Designing a minibinder for a DUF4123 domain-containing protein

A tyrosine stands out on one helix of the target, a DUF4123 domain-containing protein, in a site that mixes nonpolar side chains with charged ones. All structures and outcomes here are computed predictions, untested by experiment.

Target sequence: MPALRRRRRRTTVEPHMRTWYQFAVIDCAVDPTYLSTLQHHAAASDLEIRSLFEHQPEAEHVAASPWLIELPIGAVHPGLDTWLAQLGRTAAGATRLASEVPFDELFTHLEQQLDVELPDGSLALMRFYDARAWLRYMEVLTLAQQLELLGPILEWQVMALGQHWTLSRDEARKLQEAADAAADT

Starting minibinder, 63 residues: MWTVEDIMKKYDGLPEEEKEKILNLLFQPKSIILDSPESIEAYYEFYKLVDEIDKEDIKKNYQ

Backbone model:
Amino acid sequence: MPALRRRRRRTTVEPHMRTWYQFAVIDCAVDPTYLSTLQHHAAASDLEIRSLFEHQPEAEHVAASPWLIELPIGAVHPGLDTWLAQLGRTAAGATRLASEVPFDELFTHLEQQLDVELPDGSLALMRFYDARAWLRYMEVLTLAQQLELLGPILEWQVMALGQHWTLSRDEARKLQEAADAAADT
Amino acid sequence: MWTVEDIMKKYDGLPEEEKEKILNLLFQPKSIILDSPESIEAYYEFYKLVDEIDKEDIKKNYQ
């Protein structure tokens, strides 16, 4: 029955001992109206946003770049939530991240994932912020490489074409530990 | 920083010409600028091509 997953309800997190953060990543290259729409929602709810390209050679293209936005836990953002759901119906999709580190540390981690060195020594972009590319990367990255992409990210959720996929750090760690144990025997 | 060698291990059995096609479709060379809907649509057609290559590679012969 591999198509069925039983979820266990978890209520073990105590509020004053917990620290994790919620974010979305929006690829504003997909539509010229996305950045202004993102800025509108961020301003309306006083949310922090930053372009992943601002410290990169691509900084002149920040209007058509991936942007990180924080979604404070426990807050409701009806216009933004509706818009993110609409993006999840597109092929390029939308990304939601649960992180154990705050905005600035997550931003730095994501920046570090952008560059891929090609065989000729030139650079390319790992487009992890596009659902089509991300789904392809999940097919070719090893568990260890998926854990490297995750870094401080607890859950990486991609929504596209009305569907969603989740990469869980805890699940990936368990699978990697099992594989390592088998290799040692 | 990622390297192509580490990511492309799944494709080690392919001819170098085919690996180069997959590489150029899997990652966006920084010489390519994706800043309009038209450029994004053209780039997404490459993902369809990569998907067709993967189907050929995993095609099974049961007999």
């Amino acid at each position: 029955m591999p198509a069925l997953r039983r979820r266990r309800r978890r209520t073990t997190v105590e509020p004053h001992m917990r620290t994790w953060y919620q974010f979305a990543v929006i690829d504003c290259a997909v539509d010229p109206t996305y950045l202004s729409t993102l800025q509108h929602h961020a301003a309306a709810s006083d949310l922090e946003i930053r372009s992943l390209f601002e410290h990169q050679p691509e900084a002149e293209h920040v209007a058509a770049s991936p942007w990180l936005i924080e979604l404070p836990i426990g807050a409701v953002h009806p216009g933004l939530d509706t818009w993110l759901a609409q993006l999840g119906r597109t092929a390029a999709g939308a990304t939601r991240l649960a992180s154990e580190v705050p905005f600035d540390e997550l931003f730095t981690h994501l920046e570090q994932q952008l560059d891929v060195e090609l065989p000729d020594g030139s650079l390319a972009l790992m487009r992890f912020y596009d659902a089509r590319a991300w789904l392809r990367y999940m097919e070719v990255l090893t568990l260890a490489q998926q854990l490297e992409l995750l870094g401080p990210i607890l859950e990486w959720q991609v929504m596209a074409l009305g569907q969603h996929w989740t990469l869980s750090r805890d699940e990936a760690r368990k699978l990697q530990e099992a594989a390592d144990a088998a290799a040692d025997t | 920083m990622w390297t192509v060698e580490d990511i492309m291990k799944k494709y080690d059995g392919l001819p170098e010409e085919e690996k180069e096609k997959i590489l150029n479709l899997l990652f966006q060379p920084k010489s390519i600028i994706l800043d309009s809907p038209e450029s994004i649509e053209a780039y997404y057609e490459f993902y369809k091509l990569v998907d067709e290559i993967d189907k050929e590679d995993i095609k099974k012969n049961y007999q």

That tyrosine is target Tyr137. Each trial edits the binder and compares the variant with the parent, the best design so far. Edits are carried forward only when the variant ranks higher.

Trial 1. Binder Tyr44 hydrogen-bonds to target Asp130 and rests against Arg132. Does Y44R compromise binding? Result: Yes, predicted binding is compromised. The variant cannot be placed reliably on the target. Losing the aromatic ring, or putting a charge in its place, may be responsible.

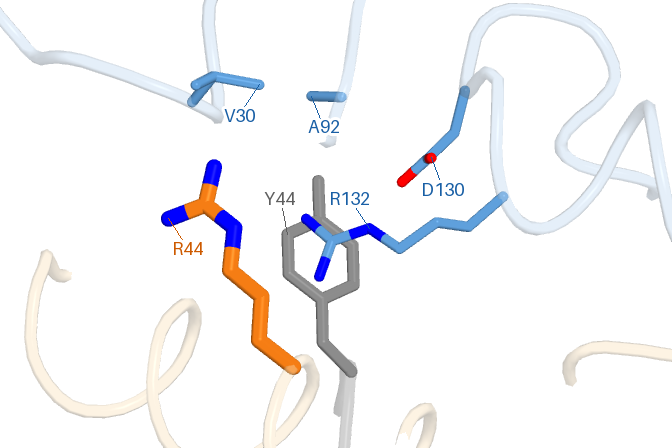
Y44R laid onto the parent's pose near target Asp130 and Arg132, with the old side chain gray, the new one orange and target residues blue. Throughout, dashed lines are the polar contacts of just the one model drawn; the discussion ignores those that don't recur across predictions.

Trial 2. Binder Leu26 touches target Arg136 and Tyr137, while binder Tyr44 meets target Asp130 and Arg132. What do L26V and Y44E together do to affinity? Result: They lower predicted affinity. Again no dependable pose emerges. Position 44 may tolerate neither charge, although L26V could share the blame.

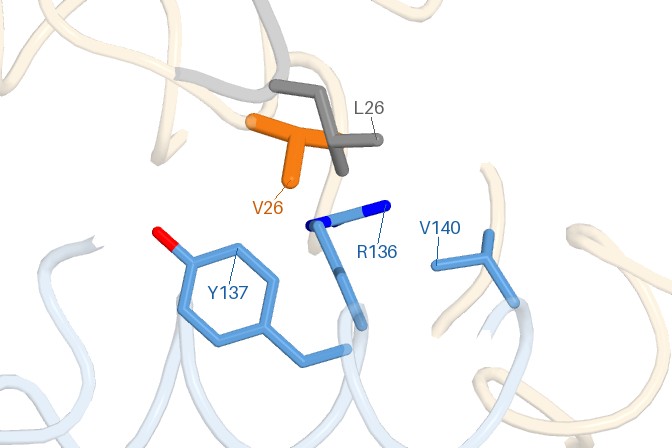
L26V near target Arg136, Tyr137 and Val140.

Trial 3. Binder Ile40 lies against target Ala29. Does the I40V variant gain or lose affinity compared with the parent? Result: Neither; predicted affinity is about the same. Valine still reaches Ala29, so the extra methyl group seems dispensable.

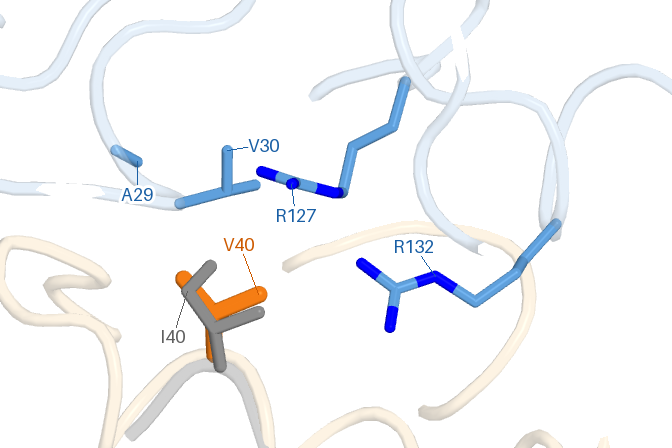
I40V near target Ala29 and Val30.

Trial 4. Tyr43, in the binder's fourth helix, has no lasting target contact. Can the Y43V variant out-bind the parent? Result: Yes, by a large predicted margin, and it becomes the parent. Valine meets target Ala64 and the pose shifts. The backbones of binder Leu25 and Leu26 gain hydrogen bonds to target Arg127, and binder Ile7 reaches target Tyr137, while binder Trp2, Asp6 and Phe27 give up some contacts. The smaller side chain probably lets the helix settle where the ring did not fit.

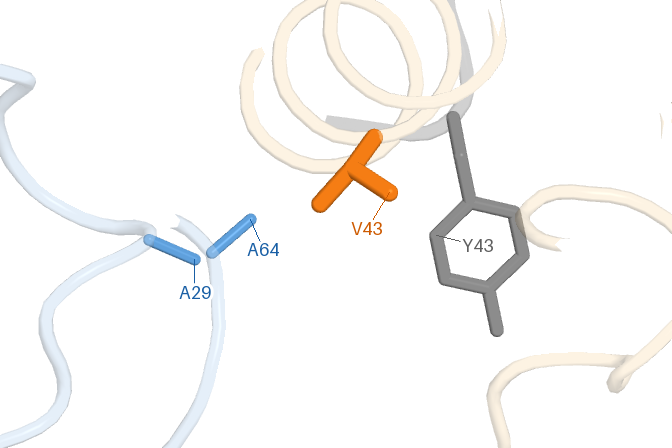
Y43V near target Ala29 and Ala64, with the old binder laid onto the new pose.

Trial 5. Leu23, in the binder's second helix, makes no consistent target contact in this parent. How is binding affected by L23F? Result: Positively, in the prediction, and the edit is kept. Phenylalanine meets target Leu118, and binder Leu34 picks up target Glu58. The larger nonpolar side chain plausibly closes a gap that leucine leaves open.

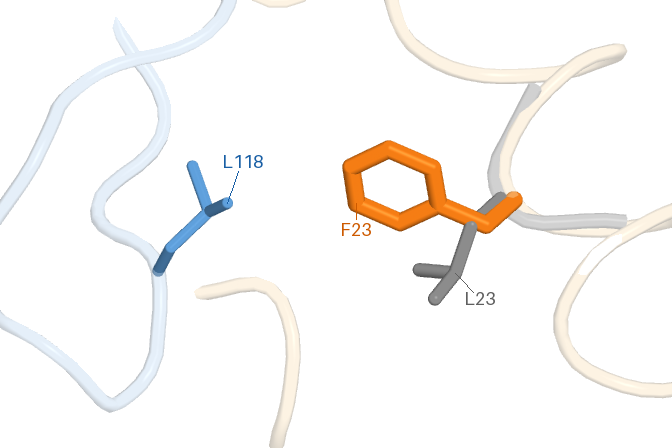
L23F beside target Leu118.

Trial 6. Ile7, in the binder's first helix, nestles against target Tyr137 and Leu141. Does I7K compromise binding? Result: Yes, predicted binding is severely compromised. Lysine keeps Leu141 but loses Tyr137, and binder Trp2 loses its hold on target Gln113. The likely cost is placing a charge in a nonpolar patch, which a new salt bridge from binder Lys10 to target Glu139 does not repay.

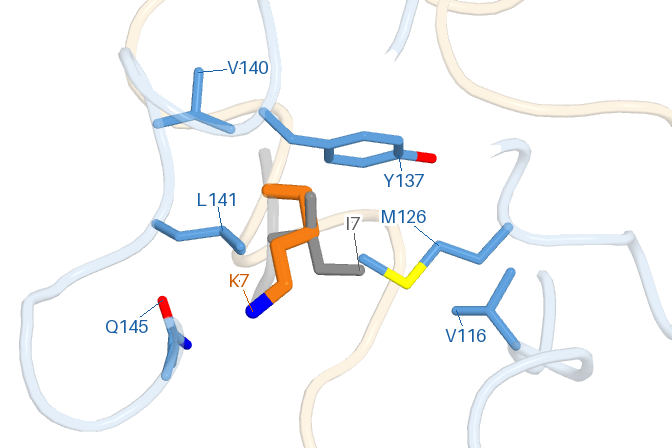
I7K among target Val116, Met126, Tyr137 and Leu141.

Trial 7. Gln28, on the binder's strand, pairs its backbone with target Leu125 and leans on both Leu125 and Arg127. What does Q28M do to affinity? Result: It leaves predicted affinity essentially unchanged. Methionine retains the backbone bond and the Arg127 contact, suggesting that strand pairing matters more here than the side-chain amide.

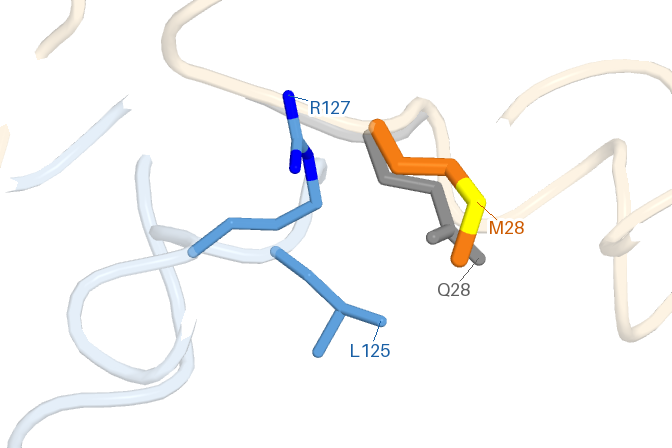
Q28M beside target Leu125 and Arg127.

Trial 8. Ile33, in the binder's third helix, touches target Glu58 and His61. Does the I33L variant gain or lose affinity? Result: Neither; computed affinity is conserved. Leucine keeps both, adding contact with target Phe53 and a backbone hydrogen bond to His61. These extra contacts bring no evident benefit.

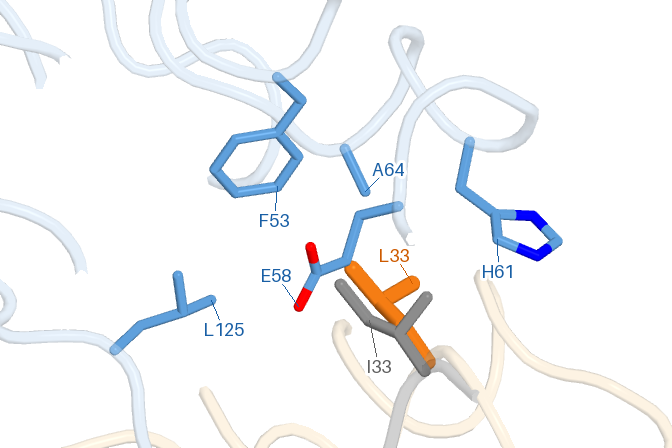
I33L near target Phe53, Glu58 and His61.

Trial 9. Binder Asp6 grazes target Gln145. Binder Leu26 fits against target Ala133, Arg136 and Tyr137, its backbone bonded to Arg127 and Tyr137. Can a variant with D6V and L26Y out-bind the parent? Result: No, it is predicted to fall far short. Val6 remains peripheral. Tyr26 reaches target Val140 and the Arg136 backbone but loses Ala133 and the Arg127 bond, while binder Ile7 loses target Leu141. The ring may be too bulky for leucine's place, though neither edit is tested alone.

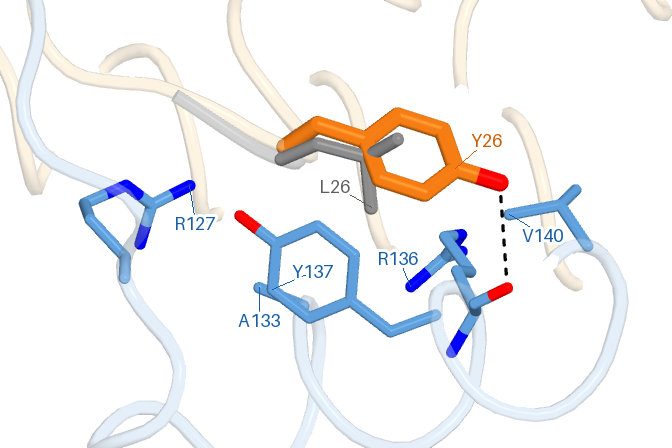
L26Y among target Arg127, Ala133, Arg136, Tyr137 and Val140.

Trial 10. In the binder's first helix, Met8 has no regular target partner and Tyr11 covers target Val140. How is binding affected by M8W with Y11T? Result: Negatively, as modelled. Trp8 finds no partner either, and Thr11 only brushes Val140. Reduced cover of that nonpolar residue is a plausible cause, but the two edits cannot be separated.

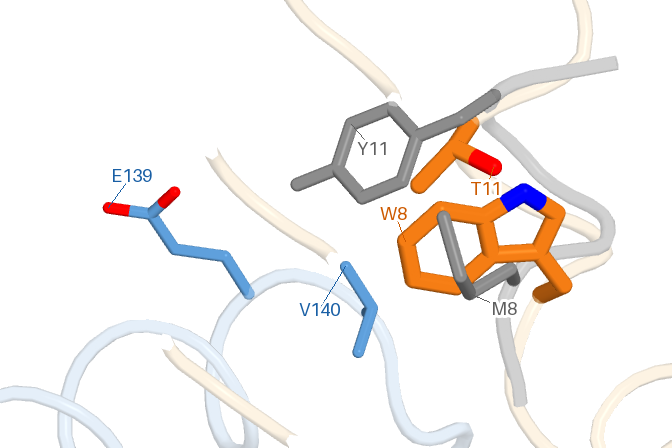
Y11T and M8W with target Glu139 and Val140.

Trial 11. Ile58, late in the binder's fourth helix, contacts target Leu161. Does I58V compromise binding? Result: No, predicted binding is intact, about level with the parent. Valine holds the same contact, so a smaller nonpolar group appears sufficient.

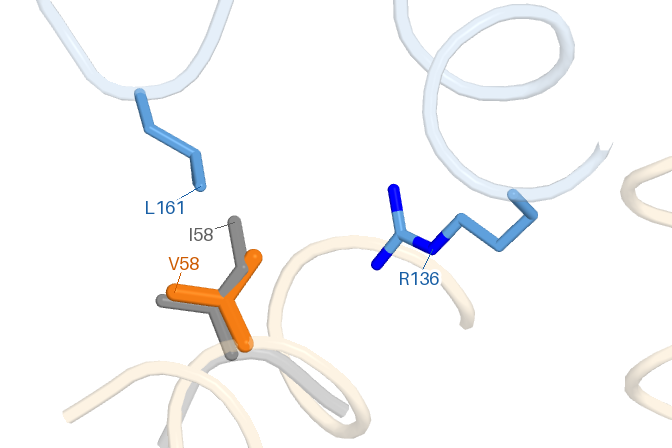
I58V near target Arg136 and Leu161.

Trial 12. Glu5, in the binder's first helix, rests on target Pro119. What does E5I do to affinity? Result: It leaves computed affinity much as it was. Isoleucine also rests on Pro119, a contact that apparently does not depend on charge.

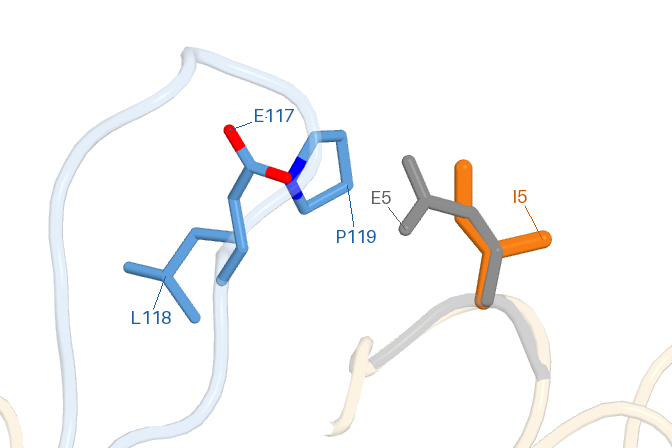
E5I near target Glu117, Leu118 and Pro119.

Trial 13. Thr3, in the binder's opening loop, skims target Val116 and Glu117. Does the T3K variant gain or lose affinity? Result: Neither; expected affinity is conserved. Lysine touches them just as lightly and forms no salt bridge with Glu117, which may explain the lack of effect.

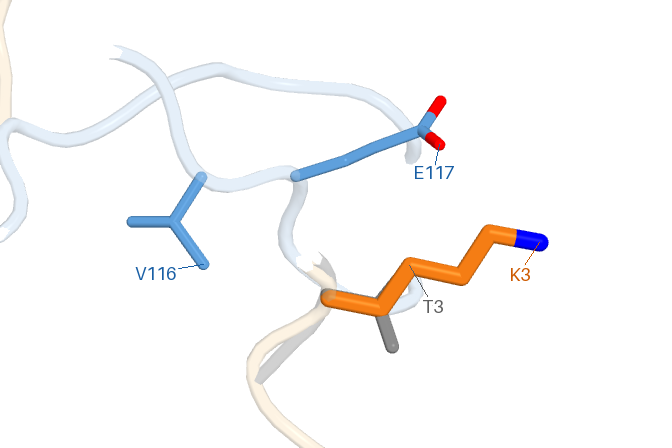
T3K beside target Val116 and Glu117.

Trial 14. Lys30, in the binder's third helix, forms salt bridges with target Glu58 and Asp115 and lies along Leu123 to Leu125, pairing backbones with Leu123. Can the K30R variant out-bind the parent? Result: No, the prediction is a tie. Arginine preserves the bridges and pairing, adding a hydrogen bond to target Gln56 and contact with Pro57. Either positive side chain seems to satisfy this acidic pair.

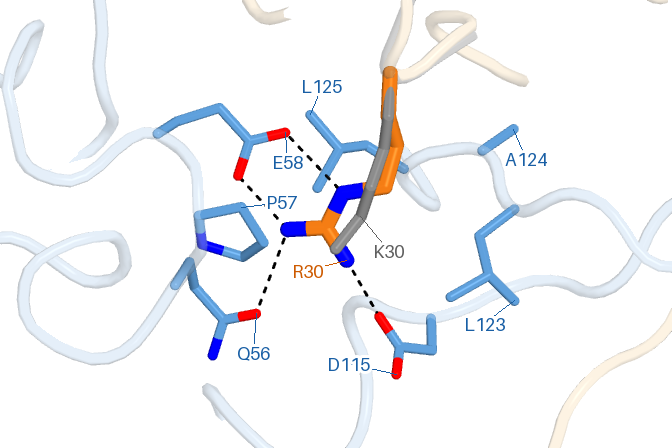
K30R among target Gln56, Glu58, Asp115 and Leu123.

Trial 15. Asp54, in the binder's fourth helix, touches target Arg132 and forms a salt bridge with Arg136. How is binding affected by D54Y? Result: Hardly at all, by prediction. Tyrosine loses the bridge but lies against target Ala91 and Arg132, while binder Tyr11 gains hydrogen bonds to target Arg136 and Glu139. The gains and loss may cancel.

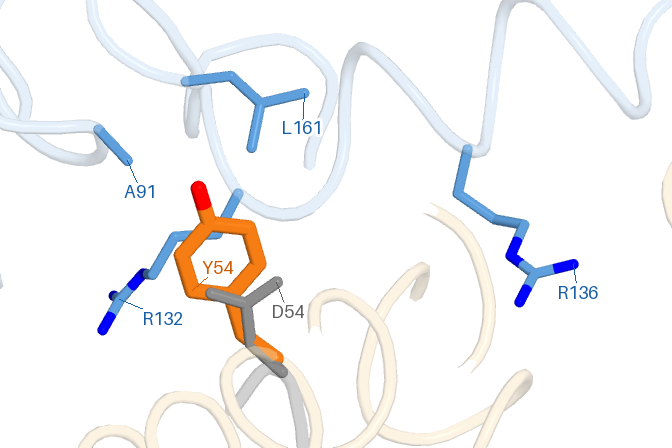
D54Y near target Ala91, Arg132 and Arg136.

Trial 16. Met1, at the binder's tip, sits against target Asp115 and Val116. Does M1R compromise binding? Result: No, modelled binding stays about the same. Arginine trades the Val116 contact for a salt bridge with Asp115, which is probably worth little at a chain end open to water.

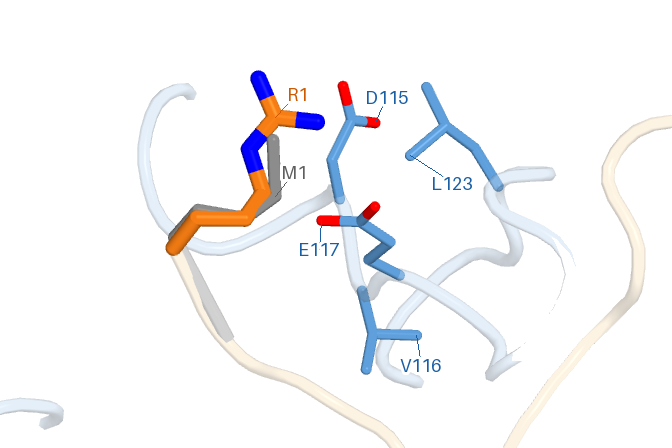
M1R near target Asp115 and Val116.

Trial 17. Asp57, in the binder's fourth helix, forms a salt bridge with target Arg136. What does D57W do to affinity? Result: It leaves predicted affinity about unchanged. Tryptophan lies against Arg136, and binder Leu25 reaches target Arg132. Aromatic rings often pair well with arginine, which could offset the lost bridge.

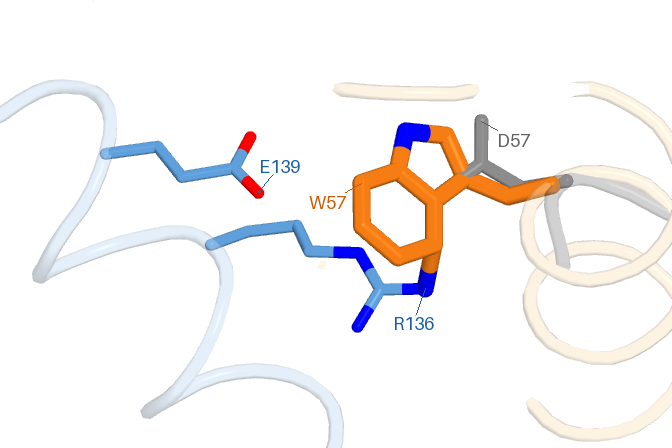
D57W near target Arg136 and Glu139.

Trial 18. Ile22, in the binder's second helix, lacks a stable target contact, while Ser39, in its fourth, touches and hydrogen-bonds to target His61. Does a variant with I22K and S39P gain or lose affinity? Result: It gains predicted affinity, and both edits are kept. Lys22 forms a salt bridge with target Glu139, despite the like charge of Arg136 nearby. Pro39 stays against His61 without the hydrogen bond, and binder Ile7 adds target Val116 and Met126. The bridge may help, as may proline stiffening the start of the helix, but neither edit can be credited alone.

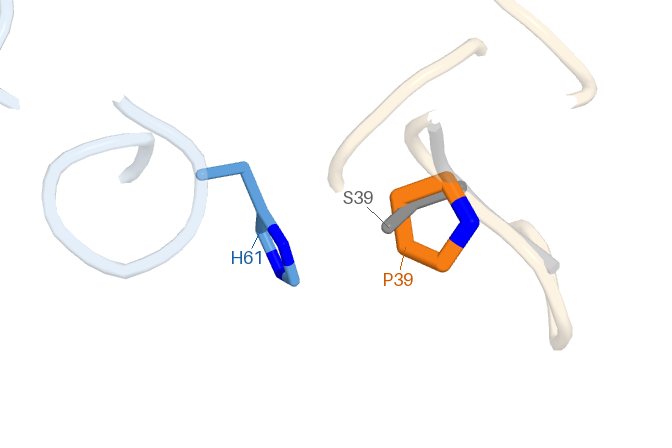
S39P beside target His61.

The best design overall carries I22K, L23F, S39P and Y43V. It ranks far above the start, and its interface is predicted with confidence.

Final sequence: MWTVEDIMKKYDGLPEEEKEKKFNLLFQPKSIILDSPEPIEAVYEFYKLVDEIDKEDIKKNYQ

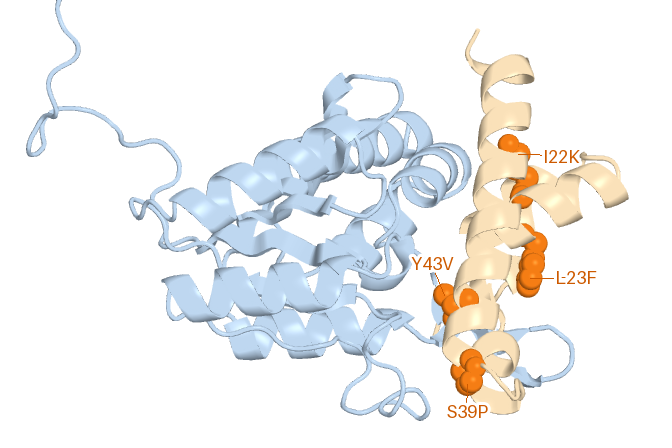
The final complex, with the target pale blue, the binder pale orange and side chains that differ from the start as orange spheres.

What does this target want from a binder? The predictions favor nonpolar cover of target Tyr137 and its surroundings: Ile7 and probably Leu26 against the tyrosine, Phe23 on target Leu118, and perhaps a ring at position 11 over target Val140. Binder Trp2, never edited, also makes broad contact, and the backbones of binder positions 2, 4, 26, 28 and 30 pair with the target's backbone.

They also favor a compact side chain at binder position 43 facing target Ala64, and tyrosine at 44. Lysine and arginine serve equally at 30, between target Glu58 and Asp115, while binder Lys22 and Pro39 are supported only as a pair. The edits tried at 1, 3, 5, 28, 33, 40, 54, 57 and 58 make little difference, even when they add contacts. The predictions argue against lysine at 7, charge at 44 and a bulky ring at 43, and, less certainly, against replacing Leu26 or shrinking Tyr11.